# Side-chain replacements in an antibody Fv against a YafQ family toxin

The target was a type II toxin-antitoxin system YafQ family toxin from Lactobacillaceae.

Target sequence: MVYQYRPRKSFERSLTYLAQLDPTIVDETKAAILILLAGDSLPNDFQDHGLEGSYTGYREFHLRDTSKGQQPNEINDILIIYKIDDQDLIFIAVNIGSHNKLFHGHYRKNK

Starting Fv, numbered sequentially along each chain: VH: QVQLVQSGAEVKKPGASVKVSCKAFGYTFTDYYMHWVRQAPGQGLEWVGWILPKTGRTNYAQKFQGRVTMTRDTSISTAYMELSRLRSDDTAVYYCARSTNYHLVFGIWGQGTMVTVSS VL: DIQMTQSPSSVSASVGDRVTIACRASESILFFLNWYQQRPGKAPQLLIYAANNLESGVPSRFSGSGSGTDFTLTINSLQPEDFATYYCQQGYTEPTTFGGGTKLEIK

Predicted structure:
Amino acid sequence: MVYQYRPRKSFERSLTYLAQLDPTIVDETKAAILILLAGDSLPNDFQDHGLEGSYTGYREFHLRDTSKGQQPNEINDILIIYKIDDQDLIFIAVNIGSHNKLFHGHYRKNK
Amino acid sequence: QVQLVQSGAEVKKPGASVKVSCKAFGYTFTDYYMHWVRQAPGQGLEWVGWILPKTGRTNYAQKFQGRVTMTRDTSISTAYMELSRLRSDDTAVYYCARSTNYHLVFGIWGQGTMVTVSS
Amino acid sequence: DIQMTQSPSSVSASVGDRVTIACRASESILFFLNWYQQRPGKAPQLLIYAANNLESGVPSRFSGSGSGTDFTLTINSLQPEDFATYYCQQGYTEPTTFGGGTKLEIK
């Protein structure tokens, strides 16, 4: 399947900001997004999964996970939130950032 | 083995219409976007629009909206572009181009169809 | 619409030379930048997609770099068959747009 790429402005602004801090984030984002745009599944290390509650219909994956013994920060804790419209074949890049930045501590993983 | 074969050159007068065909070989026609790109003599490349053969959905560059119609016949794996109310500045080679696995990346091109518009 | 500016518009070089062609987008296109080669009288051919991914069958002397607004195509050790016009194209937003082209001529 071939998906159209549709970034939200929040994603564009956030990625531009992160790239100023660490430009290798752009390369990592590219690799992951190209897999999804081709209709393929991400490797398991990305922990790609559906979100719940107020974020139902959105998905997220982990671009970077903070190493054991380190505190999360803007560049070592990075998630990408996205949405798929399978009817129109659209990949929507919603946002990128840390858990704290994206959720302000409000997201809870509920069943 | 994957290829796109276009219809032959056309000479038209201003105000007429032209319909260019693009027949696909060696792949599943409905799985990839088909784009049309034109090139005026001695000039660069200009995107006209796309059609998704699976659904028939289209999107046209604003410059061509209202004058271009893209269609397809999935039974013969053929895409069509029709441009109406021709003017001399529509003189160009018109290419069909198939996407890769990435929508706006043009991996396979037809040989081109010269459309000449002259009084 | 995103405007794509190529430089130079033409370049003369000898076989074996290294040639660099620049492409600038009027706003960020992230990594969604493609390069095409067009030999005289022929359709364009994809060389590089997503800034630096070499298309299958393209010789390794071709490479791409850049992200955001500034991109570069490099040809290492120029060969006679590389005499052509080169186009960049942004695949970030519709309408997709092309640079004005760079004509590579052999001295």

All structures and changes in binding were computed, and none was confirmed by experiment.

## The light-chain loops and the target helices

The first candidate combined light-chain L30F and N53W. L30 had rested against target L15, and N53 had hydrogen-bonded to target K30. Were the binder to take on both, the predicted result would be improved binding, so this became the baseline. F30 still met L15, while W53 lay against target K30 and L34, suggesting that broader nonpolar contact suited the helical surface.

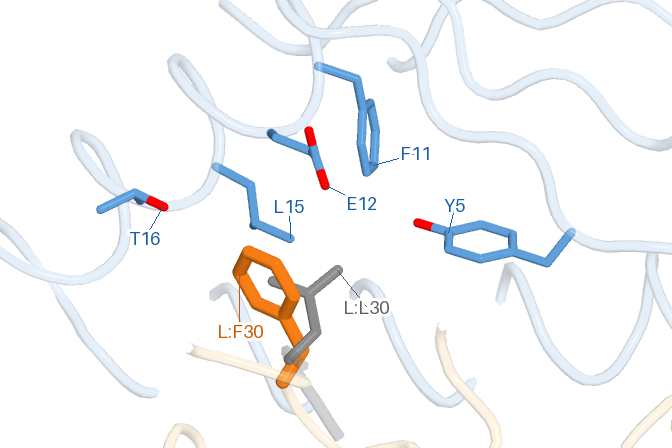
Light-chain L30F beside target E12 and L15, with the old side chain gray, the new one orange and target residues blue. Throughout, dashed lines are the polar contacts of just the one model drawn; the description keeps to bonds found in a majority of the models.

The next candidate paired heavy-chain T100V with light-chain F31Q. T100 had grazed target V2, and F31 had covered target K30 and L34. The predicted effect was stronger binding, and both were carried forward. V100 made no lasting contact, whereas Q31 touched target V26 and K30 and hydrogen-bonded to D27 and K30. The heavy chain also gained contacts with target M1, D86 and D88, so either replacement could have been responsible.

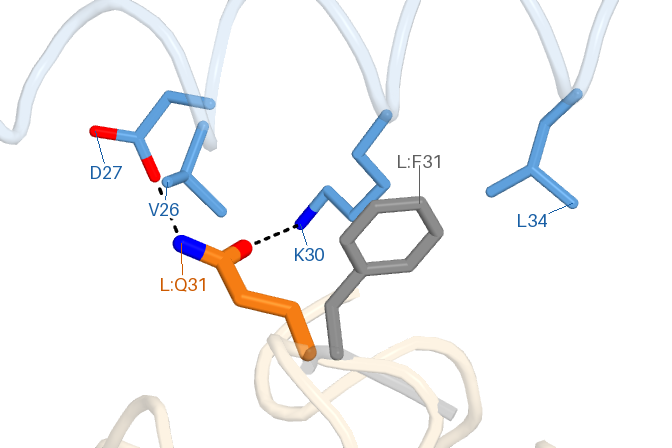
Light-chain F31Q beside target V26, D27, K30 and L34.

## Around the target's first strand and the D88 loop

Heavy-chain Y33W was tried with light-chain Y92K. Y33 had hydrogen-bonded to target Q4 and the backbone of D88 and L89; Y92 had lain against target Y5, P7 and E12, hydrogen-bonding to the last. Predicted binding was far worse than that of the baseline. W33 bonded to the target V2 backbone and touched L89, while K92 formed a salt bridge with E12 but left Y5 and P7. The charge pair may have been a poor exchange for aromatic packing.

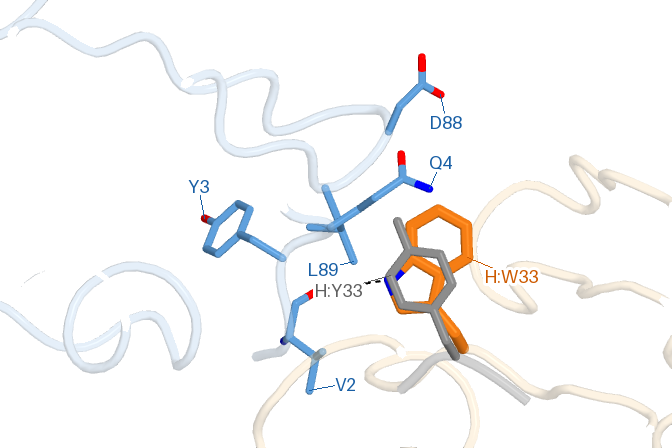
Heavy-chain Y33W beside target V2, Q4, D88 and L89.

Heavy-chain R57K and H103F followed. R57 had formed a salt bridge with target D88, and H103 had touched target Q4 and paired backbone to backbone with Y3. Were both adopted, a large loss of binding would be expected. The complex could not be modelled reliably, leaving the cause unresolved.

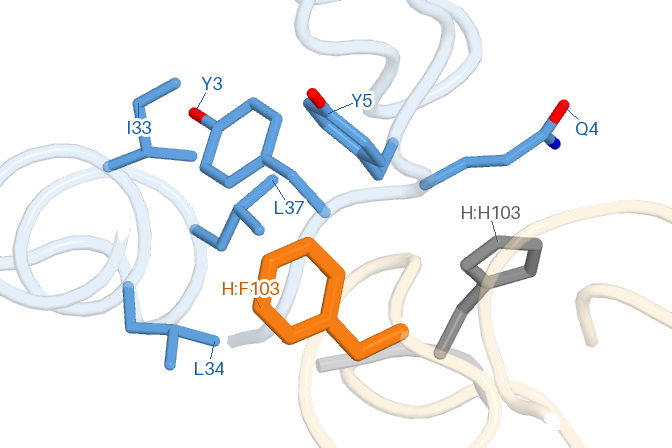
Heavy-chain H103F, overlaid on the earlier pose, near target Y3, Q4 and Y5.

Another candidate joined light-chain Y92K and E94T. Y92 had engaged target Y5, P7 and E12, whereas E94 had only brushed target Q4. The computed effect was much weaker binding. No dependable pose emerged, although the recurrence of Y92K cast suspicion on the lysine.

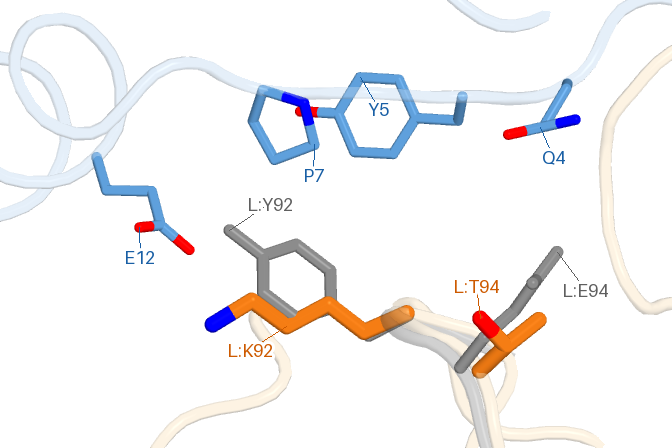
Light-chain Y92K and E94T, overlaid on the earlier pose, near target Q4, Y5, P7 and E12.

Heavy-chain Y33F came with light-chain F30P. Y33 had bonded to target Q4, D88 and L89, and F30 had contacted target L15 and V26. Computed binding fell far below that of the baseline. F33 touched Q4 and L89 without hydrogen bonds, P30 made no steady contact, and neighbouring light-chain Q31 lost some of its own. The missing hydroxyl or a proline-constrained loop could have contributed.

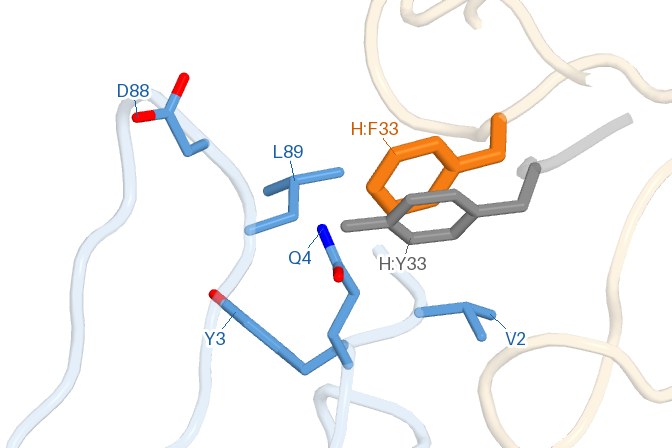
Heavy-chain Y33F beside target Q4, D88 and L89.

Heavy-chain D31R and Y33I replaced residues that had, respectively, touched target M1 and hydrogen-bonded to target Q4, D88 and L89. Were the binder to carry both, the predicted loss of binding would be large. R31 still met M1, but I33 kept only packing against Q4, and heavy-chain K54 lost its bond to the target D86 backbone. Isoleucine was probably too short to span strand and loop.

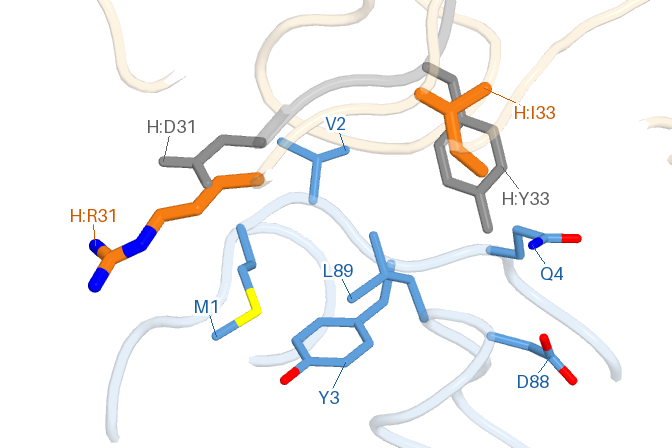
Heavy-chain Y33I and D31R near target M1, Q4, D88 and L89.

## CDR-H2, CDR-L2 and neighbouring loops

Heavy-chain W50A was combined with light-chain A50W. The tryptophan had scarcely reached target Q4, while the alanine had sat against target K30 and bonded to it through its own backbone. The expected effect was much weaker binding. No trustworthy pose was available to explain this; crowding near K30 and a cavity in the heavy chain were both conceivable.

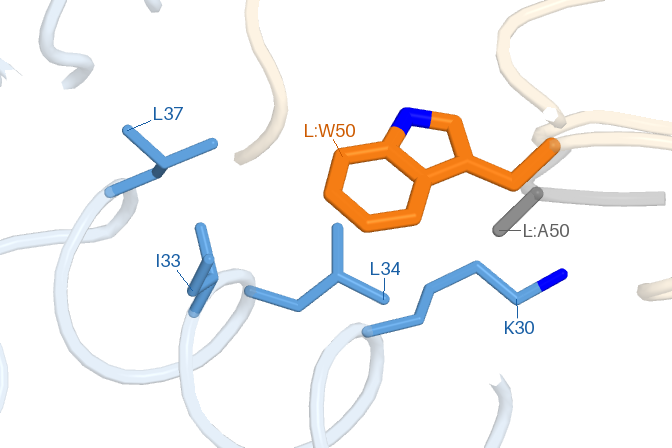
Light-chain A50W near target K30, I33, L34 and L37.

Light-chain N52S and Y92F replaced residues that had hydrogen-bonded to target K30 and E12, respectively. Modelled binding was far poorer than the baseline's. S52 hardly reached K30, and F92 retained target Y5 and P7 but lost E12. At least one of these hydrogen bonds probably mattered.

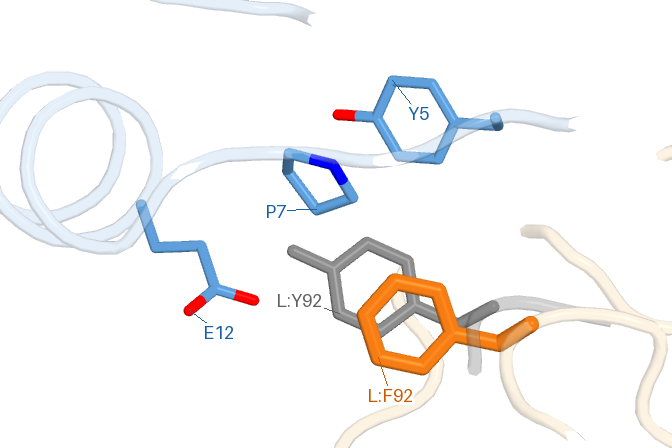
Light-chain Y92F beside target Y5, P7 and E12.

Heavy-chain K54H accompanied light-chain Q31N. K54 had bonded to the target D86 backbone, and Q31 to target D27 and K30. Were both introduced, binding would be expected to drop sharply. H54 merely grazed target Q87, and N31 kept only packing against K30. Both shorter side chains apparently failed to reach their former hydrogen-bond partners.

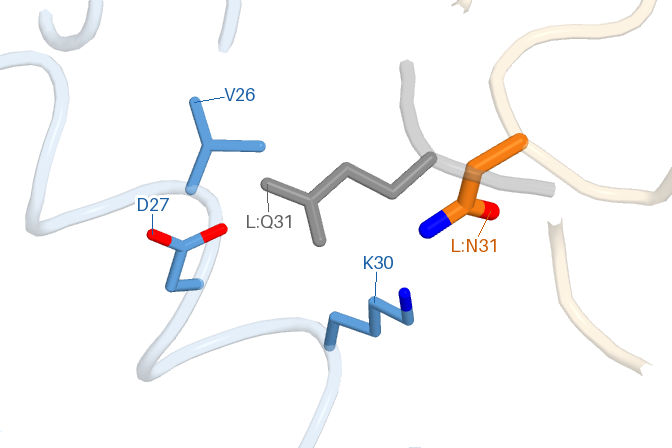
Light-chain Q31N beside target V26, D27 and K30.

## CDR-H1 and CDR-L1

Heavy-chain Y33D and R57K changed two partners of target D88: Y33 had bonded to its backbone and R57 to its carboxylate. The predicted effect was a steep weakening of binding. The binder could not be placed with confidence, so repulsion between D33 and target D88 remained conjecture.

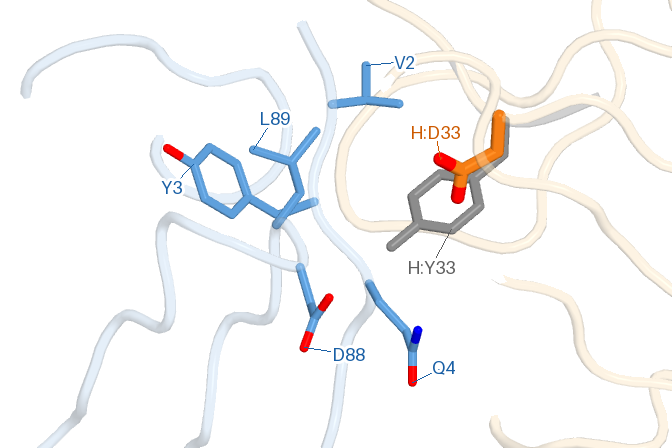
Heavy-chain Y33D, overlaid on the earlier pose, near target Q4, D88 and L89.

Heavy-chain Y33W was next paired with the light-chain reversion Q31F. Y33 had bonded to target Q4, D88 and L89, and Q31 to target D27 and K30. Predicted binding was better than that of the baseline, which this candidate succeeded. W33 bonded to the target V2 backbone and lay across V2, Q4 and L89, while F31 covered target V26 and K30. Heavy-chain N101 and light-chain E94 gained hydrogen bonds to target A38 and Q4, respectively. The broad indole plausibly compensated for the tyrosine's bonds, further implicating light-chain Y92K in the earlier Y33W result.

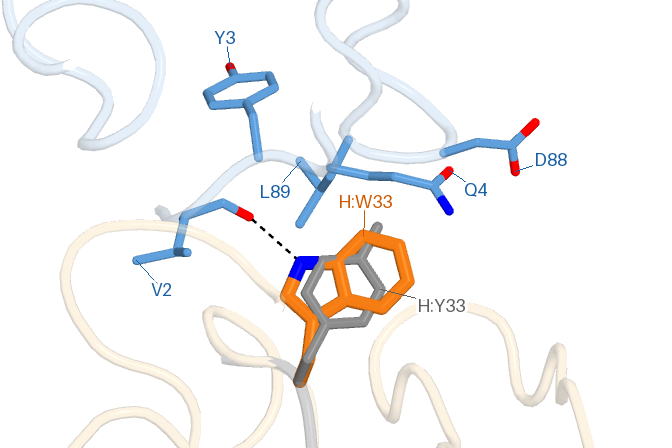
Heavy-chain Y33W among target V2, Y3, Q4, D88 and L89.

Light-chain F31H and F32L were then tested. F31 had contacted target V26 and K30, and F32 target Y5. Were the binder to take on this pair, the computed result would be a large loss of binding. No reliable structure was obtained, though reduced hydrophobic surface was a possible cause.

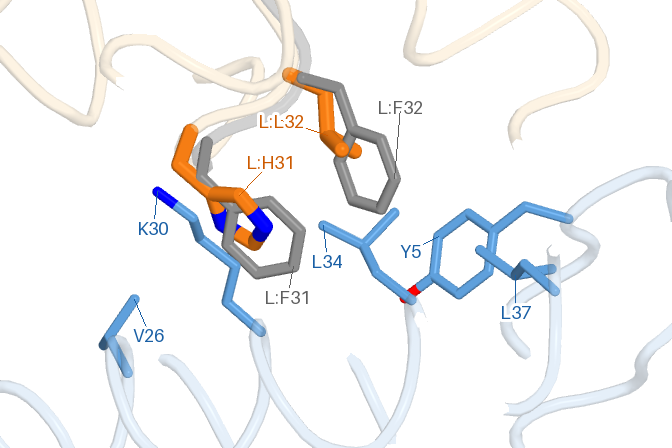
Light-chain F31H and F32L, overlaid on the earlier pose, near target Y5, V26 and K30.

## The surface around target L34

Heavy-chain Y102N was paired with light-chain Y92R. Y102 had rested on target L34 and L37, and Y92 on target Y5 and P7, with a hydrogen bond to E12. The modelled effect was weaker binding. N102 retained only L37, and R92 made only a salt bridge with E12, suggesting that polar groups did not make up for lost ring packing.

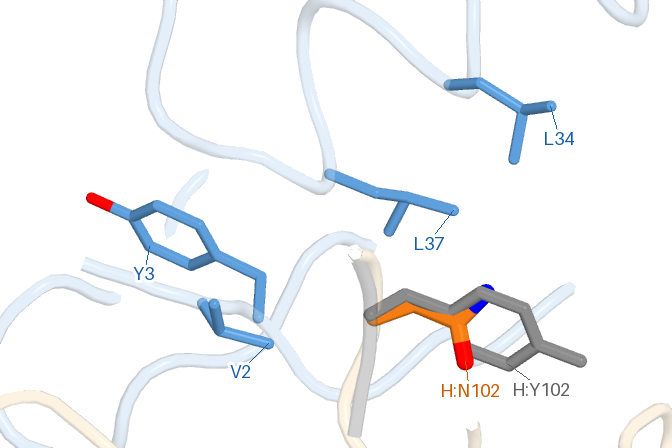
Heavy-chain Y102N near target V2, Y3, L34 and L37.

Heavy-chain R57H came with light-chain W53T. R57 had formed the salt bridge to target D88, and W53 had covered target K30, A31 and L34. Predicted binding was worse than the baseline's. H57 offered D88 only a hydrogen bond, T53 just brushed K30, and heavy-chain Y102 lost L34. Losing the charge pair, the helix coverage or both may have been responsible.

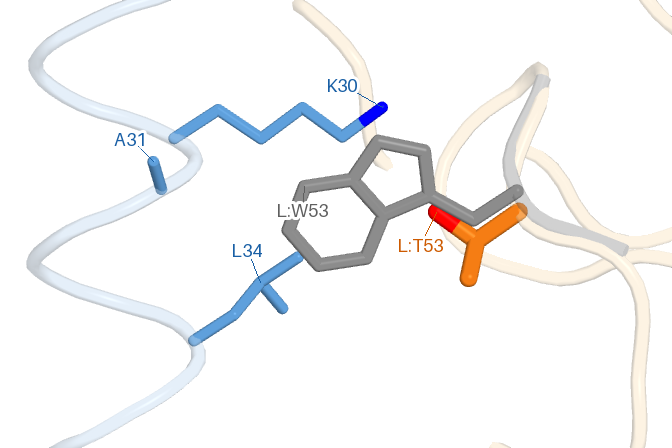
Light-chain W53T beside target K30, A31 and L34.

## The interface as a whole

The best design carried heavy-chain Y33W and T100V with light-chain L30F and N53W. It was predicted to bind far better than the starting Fv, through a confidently modelled interface.

Final sequence: VH: QVQLVQSGAEVKKPGASVKVSCKAFGYTFTDYWMHWVRQAPGQGLEWVGWILPKTGRTNYAQKFQGRVTMTRDTSISTAYMELSRLRSDDTAVYYCARSVNYHLVFGIWGQGTMVTVSS VL: DIQMTQSPSSVSASVGDRVTIACRASESIFFFLNWYQQRPGKAPQLLIYAANWLESGVPSRFSGSGSGTDFTLTINSLQPEDFATYYCQQGYTEPTTFGGGTKLEIK

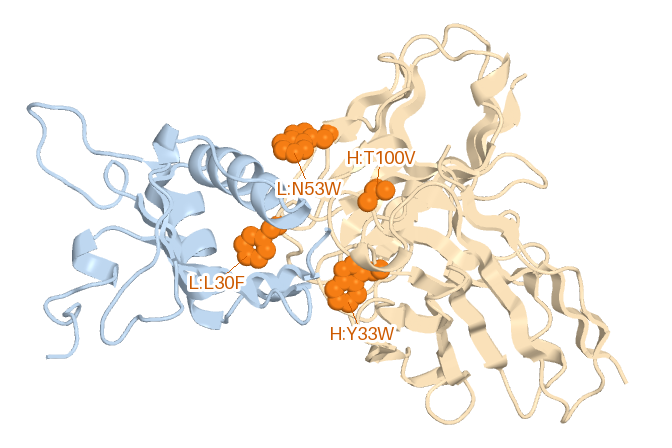
The final complex, with the target pale blue, the binder pale orange and side chains differing from the start as orange spheres.

Because replacements came in pairs, preferences at single positions remained inferences. The predictions favored aromatic coverage of the target helices by light-chain F30 and W53 and heavy-chain Y102, and of the first strand by light-chain F32 and Y92, whose hydroxyl could reach target E12. Heavy-chain position 33 suited a large ring able to donate a hydrogen bond, tryptophan or tyrosine, while light-chain position 31 accepted phenylalanine or glutamine. Among polar contacts, the predictions favored long, basic heavy-chain K54 and R57 at the target's acidic D86 to D88 loop, and light-chain N52 beside a small A50 at target K30. They disfavored candidates that traded the light-chain Y92 ring for a positive charge, shortened these polar side chains, put proline at light-chain position 30, or placed phenylalanine, isoleucine or aspartate at heavy-chain position 33.